A binder for this site on a GIY-YIG domain-containing protein from Hyphomicrobiales had to accommodate opposite charges and nonpolar surface within one footprint. The target presented a strand rich in glutamate, an arginine on another strand, and a helix bearing lysine beside tryptophan and leucine. All structures and binding outcomes described here were predictions, with no experimental measurements behind them.

Target sequence: MSRNAQRALRDSYKQTPRKAGIYAIRCPGLNAAWIGTSKDLEKAQNRHWFTLKMGTHHLPALQTAWKNEGETAFEYEILETLDDDLSPLARENALKEKLAAWQVKLNAQIL

Starting antibody Fv: VH: EVQLVESGGGLVQPGGSLRLSCAASGFTGSLSSSSWVRQAPGKGLEWVATIRVSNGRTYYLDSVKGRFTISRDSSKNTLYLQMNSLRAEDTAVYYCAPSFRLQFAYWGQGTLVTVSS VL: DIQMTQSPSSLSASVGDRVTITCKASQNINKYLAWYQQKPGKAPKTLIYLADELSTGVPSRFSGSGSGTDFTLTISSLQPEDFATYFCLQNNNYPYTFGQGTKVEIK

The predicted pose of the binder on its target:
């Protein structure tokens, strides 16, 4: 395998990294938002939707809103992504700081 | 660098069909949704349709429901708008507008649809 | 549907003027309002999102304020490149709706 082919394979594999960041679950009809952090934003919605559909979500207010309003009343929004090159410690600190800022901005509840 | 290229516009008679495409590249973040926004000549902006990335749910302006279909091909990073039963009032420049951070962060240059006898 | 009403529909101003454009929503949209700038023959450009957040690359002379139903876009010192049409958009609920636009012209 040539040096260029090895580089291309490595670069192709890197084109699927997880994206960390801040996200919101919104219910516009209630003017309500819940925000959280994730190391894998692309999977975060599926985890919440699964537990909400099962009736086992850990936040009673969100679970009650889901039951009363129905799934179609809720939207998943990615608010901000982090740079890929942060250290694990820098990433955790950035997630914490940005979550607090978004909470104030949206007057949101924490997931 | 983000690039959005719309295509598929043109002249069509009332009752006709067109399919608009928007090829997208260069995104570094995750999209929440993709939308079509139109502007009739000399008029304001009008939202037409949105497709949510995570679950594929679609939303439409009432006047286009049943006639227009928004869809997305994630493998080609391309947004589509199938427009059937076109009417004179659908004449507009159609913009592709993907959404990041609760905004239409990027806009294509638009493609003109003219519906006329 | 949420109706968005912009004021004024047009205005004339000189370079250096402070310009204020307002947008009223027919119901509470919290902070889910954006402002767009459009020059003739060009696609719209995002200025402000979430009522008061400056989009990347937008000059600091642009600012937004408001929550609920009443929103304001302010240009603190109008520049020659700011003569354009400005639109607000609510993205709280579908259907998303734009205001009718405000044309800012040279006096």
């Amino acid at each position: 395998m040539s040096r260029n082919a090895q580089r291309a394979l490595r670069d192709s594999y890197k084109q699927t990294p997880r994206k960390a960041g801040i996200y919101a679950i919104r219910c516009p009809g209630l003017n309500a938002a819940w925000i959280g952090t994730s190391k894998d934003l692309e999977k975060a919605q599926n985890r919440h939707w699964f537990t909400l559909k099962m009736g086992t979500h850990h936040l009673p207010a969100l679970q009650t809103a889901w039951k009363n309003e129905g799934e179609t009343a809720f939207e998943y929004e990615i608010l901000e992504t982090l740079d890929d090159d942060l250290s694990p410690l820098a990433r955790e600190n950035a997630l914490k700081e940005k979550l607090a800022a978004w909470q104030v901005k949206l007057n949101a509840q924490i997931l | 660098e983000v690039q959005l290229v719309e295509s598929g516009g043109g002249l069509v008679q009332p009752g006709g069909s067109l399919r608009l495409s928007c090829a997208a590249s260069g995104f570094t973040g995750s999209l929440s949704s993709s939308s079509w926004v139109r502007q009739a000549p000399g008029k304001g902006l009008e939202w037409v349709a949105t497709i949510r990335v995570s679950n594929g749910r679609t939303y439409y302006l009432d006047s286009v429901k049943g006639r227009f279909t928004i869809s997305r091909d994630s493998s080609k990073n391309t947004l589509y708008l199938q427009m059937n039963s076109l009417r004179a009032e659908d004449t507009a420049v159609y913009y592709c507008a993907p959404s990041f951070r609760l905004q239409f962060a990027y806009w294509g240059q638009g493609t003109l649809v003219t519906v006329s006898s | 549907d949420i109706q968005m009403t912009q004021s004024p529909s047009s205005l004339s101003a000189s370079v250096g003027d402070r310009v204020t454009i307002t947008c009223k929503a027919s119901q509470n949209i919290n902070k889910y309002l954006a402002w767009y700038q459009q020059k003739p023959g060009k696609a719209p450009k995002t200025l402000i999102y979430l009522a008061d957040e400056l989009s990347t690359g937008v000059p600091s002379r642009f600012s937004g304020s408001g929550s609920g139903t009443d929103f304001t876009l302010t240009i603190s010192s109008l520049q020659p490149e700011d003569f354009a049409t400005y639109f607000c958009l609510q993205n709280n609920n579908y259907p998303y709706t734009f205001g009718q636009g405000t044309k800012v012209e040279i006096k």

Numbering ran sequentially along each chain, and antibody residues are identified as heavy-chain or light-chain. Initially the heavy chain faced the acidic strand around target E75, E77 and E80, while the light chain covered target R26, P28 and the helix around K105. Each candidate was made from the best design so far, its parent.

## Candidate 1

In the presence of heavy-chain L102F + light-chain N92Y, predicted binding appeared enhanced. The phenylalanine, in CDR-H3, kept the leucine's contacts with target E77 and L79, reached R26, and hydrogen-bonded to E77 through its backbone. The tyrosine, in CDR-L3, gave up the asparagine's side-chain hydrogen bond to target R26 but lay along G29, L30 and N31, bonding to that stretch of backbone. Larger aromatic surfaces plausibly filled the interface better, although neither mutation was tested alone. Both were carried forward.

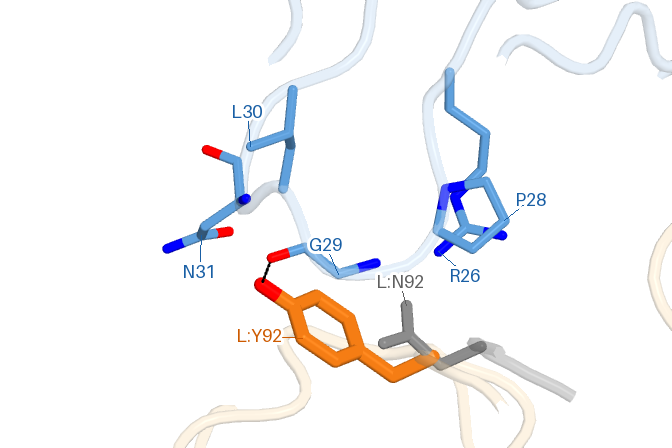
Light-chain N92Y beside target R26 and P28 to N31, with the old side chain gray, the new one orange and target residues blue. These views use one predicted model apiece and draw its polar contacts as dashes; the text follows the consensus of the predictions, so the two can differ.

## Candidate 2

Against the parent, heavy-chain R52Y + heavy-chain F102T + light-chain Y94S likely lost heavily on predicted binding. The parent's arginine had rested against target E75, its phenylalanine against R26, E77 and L79, and its tyrosine against P28. The candidate could not be placed reliably on the target, so its contacts were unknown. Removing rings from both CDR3 loops was a possible cause, and the parent was retained.

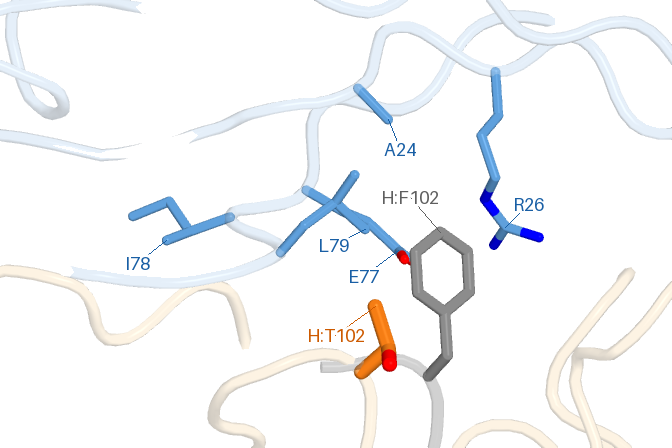
Heavy-chain F102T with target R26, E77 and L79.

## Candidate 3

Heavy-chain R57K + heavy-chain F102V + light-chain E53T brought a probable large impairment in modelled binding. The lysine lost the arginine's hydrogen bonds to target T72. The valine still touched target E77 but no longer spanned R26 and L79. The threonine offered target K105 a hydrogen bond in place of a salt bridge and lost contact with W102. With all three sites thinned together, no single cause could be assigned.

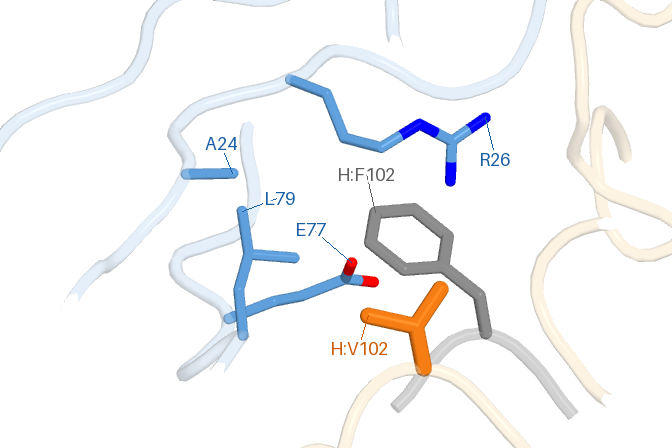
Heavy-chain F102V with target R26, E77 and L79.

## Candidate 4

The light-chain Y94L variant was predicted to be strongly affinity-lowering. This CDR-L3 tyrosine had leaned on target P28, and replacing it alone left no dependable bound arrangement. Aromatic faces associate well with proline rings, and a phenol can also form hydrogen bonds. Leucine offers neither feature, which suggested that hydrophobicity was insufficient here.

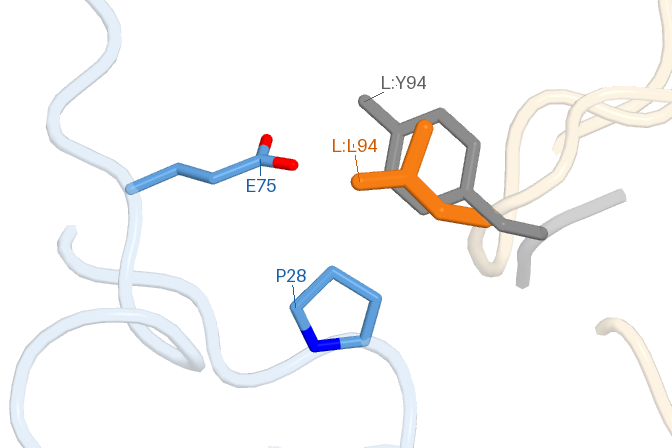
Light-chain Y94L with target P28 and E75.

## Candidate 5

Light-chain Y32H + L50V + Y94T, applied to the parent, yielded a much looser predicted binder. The original residues, one from each light-chain CDR, had met target R26, W102 and P28, respectively. Every replacement was smaller, and no trustworthy complex emerged. Given candidate 4, losing light-chain Y94 might have been enough, leaving the other mutations hard to judge.

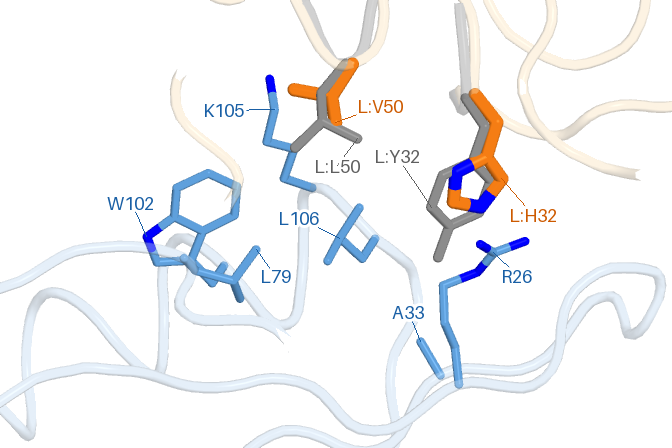
Light-chain Y32H + L50V laid onto the parent's pose, near target R26, W102, K105 and L106.

## Candidate 6

With light-chain N30Y + N91Q present, computed binding appeared greatly diminished. The tyrosine preserved a hydrogen bond to target N31 and added packing there, while the glutamine only grazed target R26, as its predecessor had. Elsewhere, light-chain Y92 stopped resting on target N31 but gained a hydrogen bond to the L30 backbone. Such modest exchanges did not explain so large a loss.

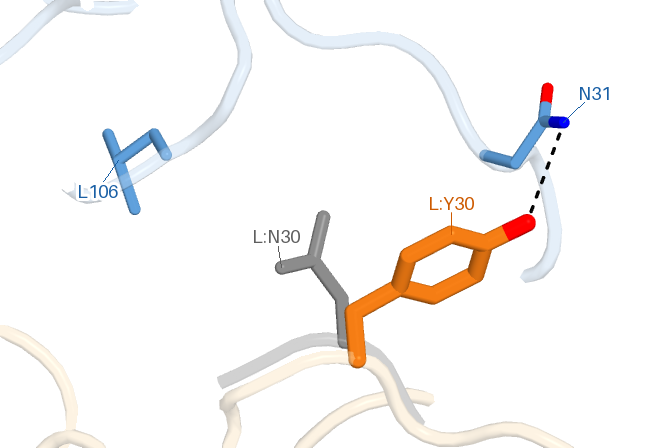
Light-chain N30Y with target N31 and L106.

## Candidate 7

Compared with the parent, heavy-chain F102R likely lost by a wide margin in predicted binding. The arginine formed a salt bridge with target E80 but abandoned the ring's position against R26, E77 and L79. The antibody shifted, breaking hydrogen bonds from heavy-chain S32 to target E77 and from heavy-chain R57 to target T72. Even beside an acidic strand, a new ion pair apparently could not repay the lost packing.

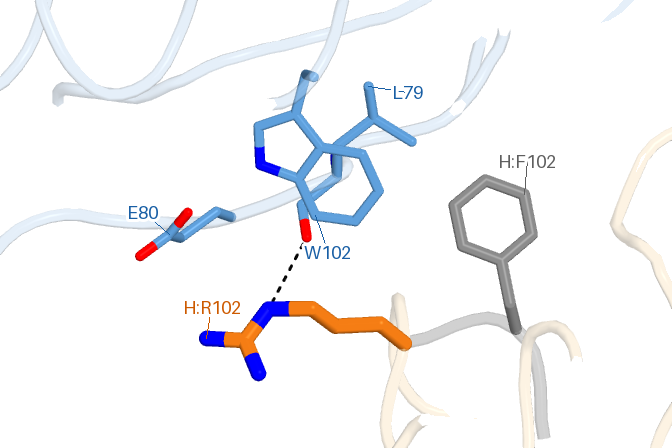
Heavy-chain F102R near target L79, E80 and W102, with the parent laid onto the new pose.

## Candidate 8

For heavy-chain R52N + R57L + F100N, the prediction was a probable severe impairment of binding. The CDR-H2 arginines had contacted target E75 and T72, whereas the CDR-H3 phenylalanine had merely brushed E77. No credible pose was found. Reduced positive charge or an altered CDR-H3 shape might have contributed, but the combination could not distinguish them.

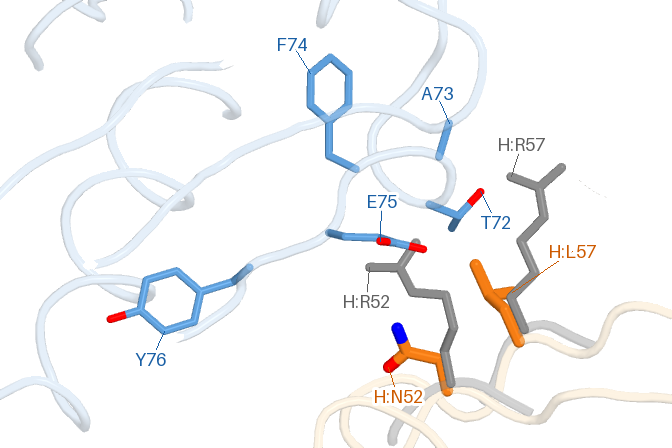
Heavy-chain R52N + R57L laid onto the parent's pose, beside target T72 to Y76.

## Candidate 9

The variant heavy-chain G29S + light-chain K31I + light-chain E53S was classed as affinity-enhancing in the prediction. Light-chain K31 had placed a positive charge close to target K105, and isoleucine kept the contact without that charge. Light-chain S53 replaced a salt bridge to the same target lysine with a hydrogen bond, and the backbone of light-chain L50 gained a bond to it too. Heavy-chain position 29 made no persistent contact before or after.

Relief of repulsion was a reasonable explanation, though it was not isolated. All three mutations entered the new parent.

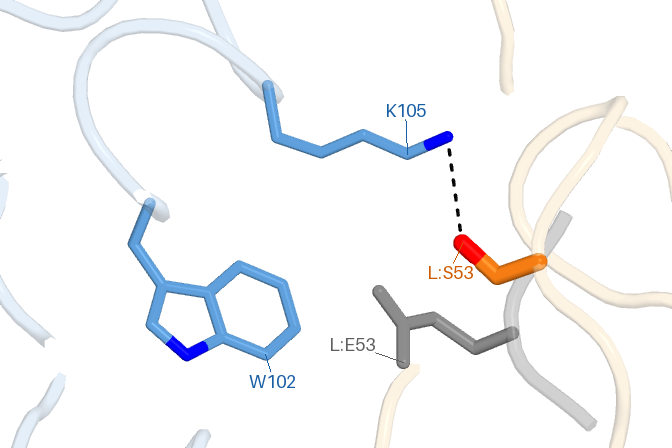
Light-chain E53S with target W102 and K105.

## Candidate 10

Introducing light-chain Y32W + D52Q + Y94N gave a binder expected to be far looser. The tryptophan stayed against target R26 but lacked the tyrosine's hydrogen bond. The glutamine forfeited the salt bridge to target K105. The asparagine lost both the contact with target P28 and a hydrogen bond that light-chain Y94 made to target E75 in this parent. Any of these losses could have contributed, and the parent stood.

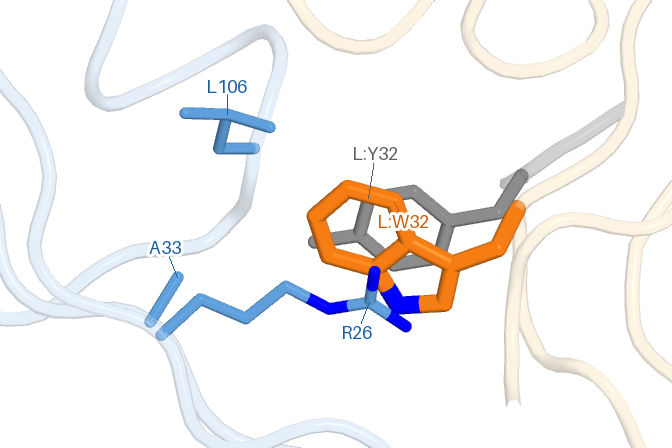
Light-chain Y32W with target R26, A33 and L106.

## Candidate 11

In the presence of heavy-chain S32E + heavy-chain R101K + light-chain S53K, predicted binding appeared sharply diminished. The serines had hydrogen-bonded to target E77 and K105, respectively, and the arginine had engaged E77, L79 and W102. The candidate had no reliable placement to inspect. However, each serine's replacement carried the same charge as its former partner, making repulsion a plausible cause.

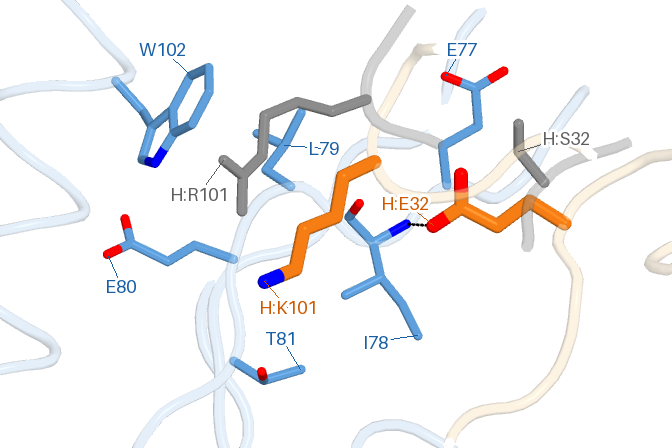
Heavy-chain R101K + S32E with target E77 to T81 and W102.

## Candidate 12

Against the parent, heavy-chain R101S likely won on modelled binding. Serine surrendered the arginine's contact with target W102, kept the hydrogen bonds to E77 and the L79 backbone, and added a backbone-to-backbone bond with I78. In CDR-H1, heavy-chain S30 now met target I78 and T81, and heavy-chain T28 bonded to target K19, although heavy-chain R52 lost its salt bridge to target E75.

The smaller side chain may have let the loops settle closer to the strand. This candidate became the parent.

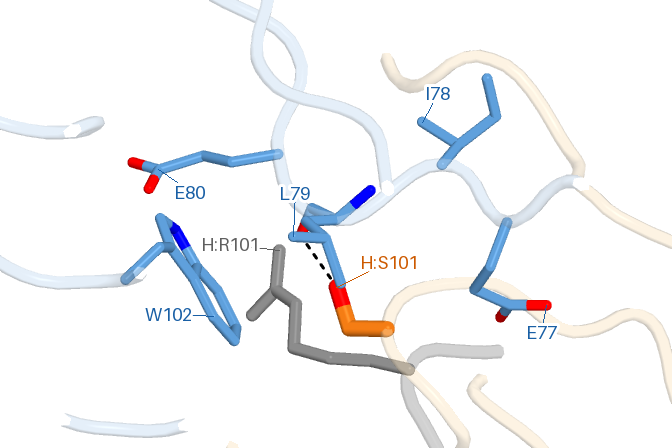
Heavy-chain R101S with target E77 to E80 and W102.

## Candidate 13

Heavy-chain S30G + heavy-chain F102Y + light-chain I31Y amounted to a probable impairment of computed binding. Glycine kept only glancing contact with target I78 and T81. The heavy-chain tyrosine reproduced the phenylalanine's contacts, while the light-chain tyrosine engaged target L106 instead of K105. The pose shifted, and heavy-chain S54 lost its hydrogen bond to target Q45. The contacts pointed toward the CDR1 changes, without clearing the added hydroxyl in CDR-H3. None was kept.

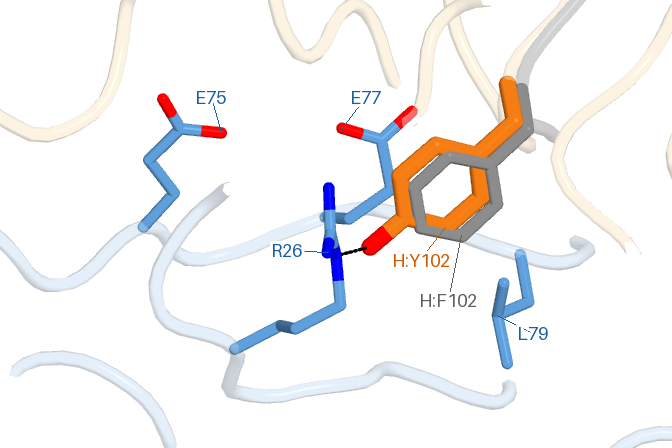
Heavy-chain F102Y with target R26, E75, E77 and L79.

## Candidate 14

The light-chain N28W + L50D variant was predicted to lower affinity greatly. The asparagine had scarcely reached target N31, but the leucine had nestled against W102, K105 and L106 on the target helix. No convincing complex remained. Burying a carboxylate on that largely nonpolar patch probably cost more than the nearby lysine could return, although the bulky tryptophan might also have interfered.

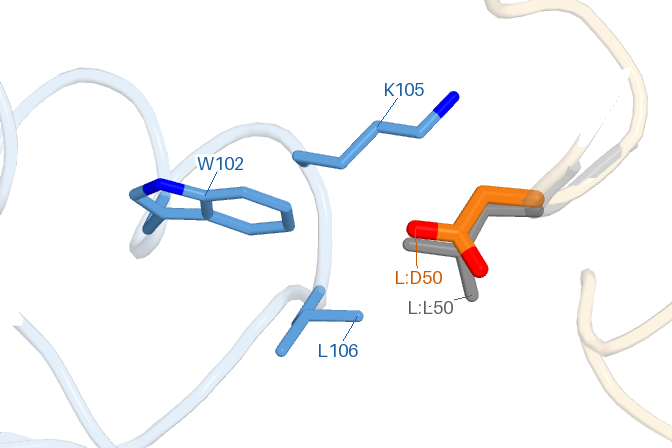
Light-chain L50D laid onto the parent's pose, with target W102, K105 and L106.

## Candidate 15

Heavy-chain R52Q + R57P yielded a binder predicted to be about equivalent to the parent. Heavy-chain R52 had formed a salt bridge with target E77 and bonded to the Y76 backbone, while heavy-chain R57 had paired with target E71 and touched T72. Glutamine made only faint contact, and proline none that lasted. These salt bridges perhaps returned little beyond the cost of shedding water, which hinted that other mutations drove the losses in candidates 2, 3 and 8. The parent was retained.

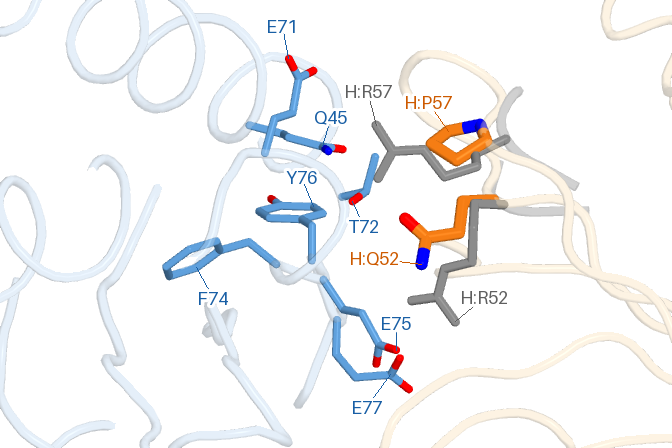
Heavy-chain R52Q + R57P with target E71, T72, E75, Y76 and E77.

## The resulting design

Candidate 12 was the best overall, with predicted binding far better than the starting antibody's and a confidently modelled interface. It carried heavy-chain G29S + R101S + L102F and light-chain K31I + E53S + N92Y.

Final sequence: VH: EVQLVESGGGLVQPGGSLRLSCAASGFTSSLSSSSWVRQAPGKGLEWVATIRVSNGRTYYLDSVKGRFTISRDSSKNTLYLQMNSLRAEDTAVYYCAPSFSFQFAYWGQGTLVTVSS VL: DIQMTQSPSSLSASVGDRVTITCKASQNINIYLAWYQQKPGKAPKTLIYLADSLSTGVPSRFSGSGSGTDFTLTISSLQPEDFATYFCLQNYNYPYTFGQGTKVEIK

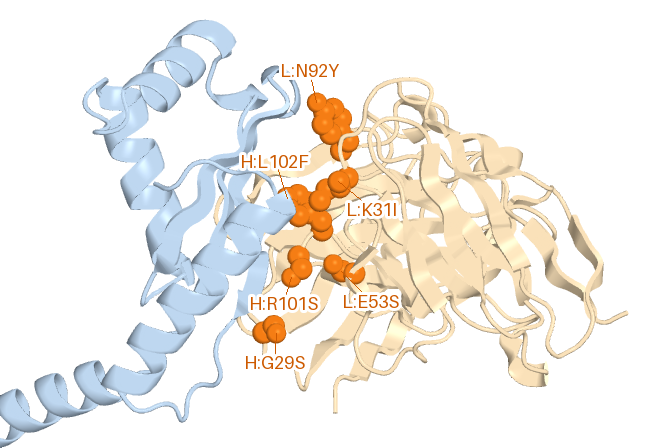
The final complex, with the target pale blue, the binder pale orange and side chains that differ from the start as orange spheres.

Along the target's acidic strand, the predictions favored close fit and hydrogen bonding over added positive charge. They preferred phenylalanine at heavy-chain 102, spanning target R26, E77 and L79, and serine at heavy-chain 101, with heavy-chain S30 and S32 supplying further small polar contacts. The CDR-H2 arginines appeared replaceable in the final setting.

Around target R26 and P28, the favored designs carried tyrosines at light-chain 32, 92 and 94. The evidence was most direct for light-chain Y94, even though it was not among the final model's main contacts. At the target helix, they combined nonpolar light-chain I31 and L50 with acidic light-chain D52 and small, polar light-chain S53 around target K105.

The predictions argued against removing the ring at heavy-chain 102 or light-chain 94. More tentatively, because those mutations came in groups, they disfavored like charges beside target E77 or K105 and a carboxylate against target W102 and L106.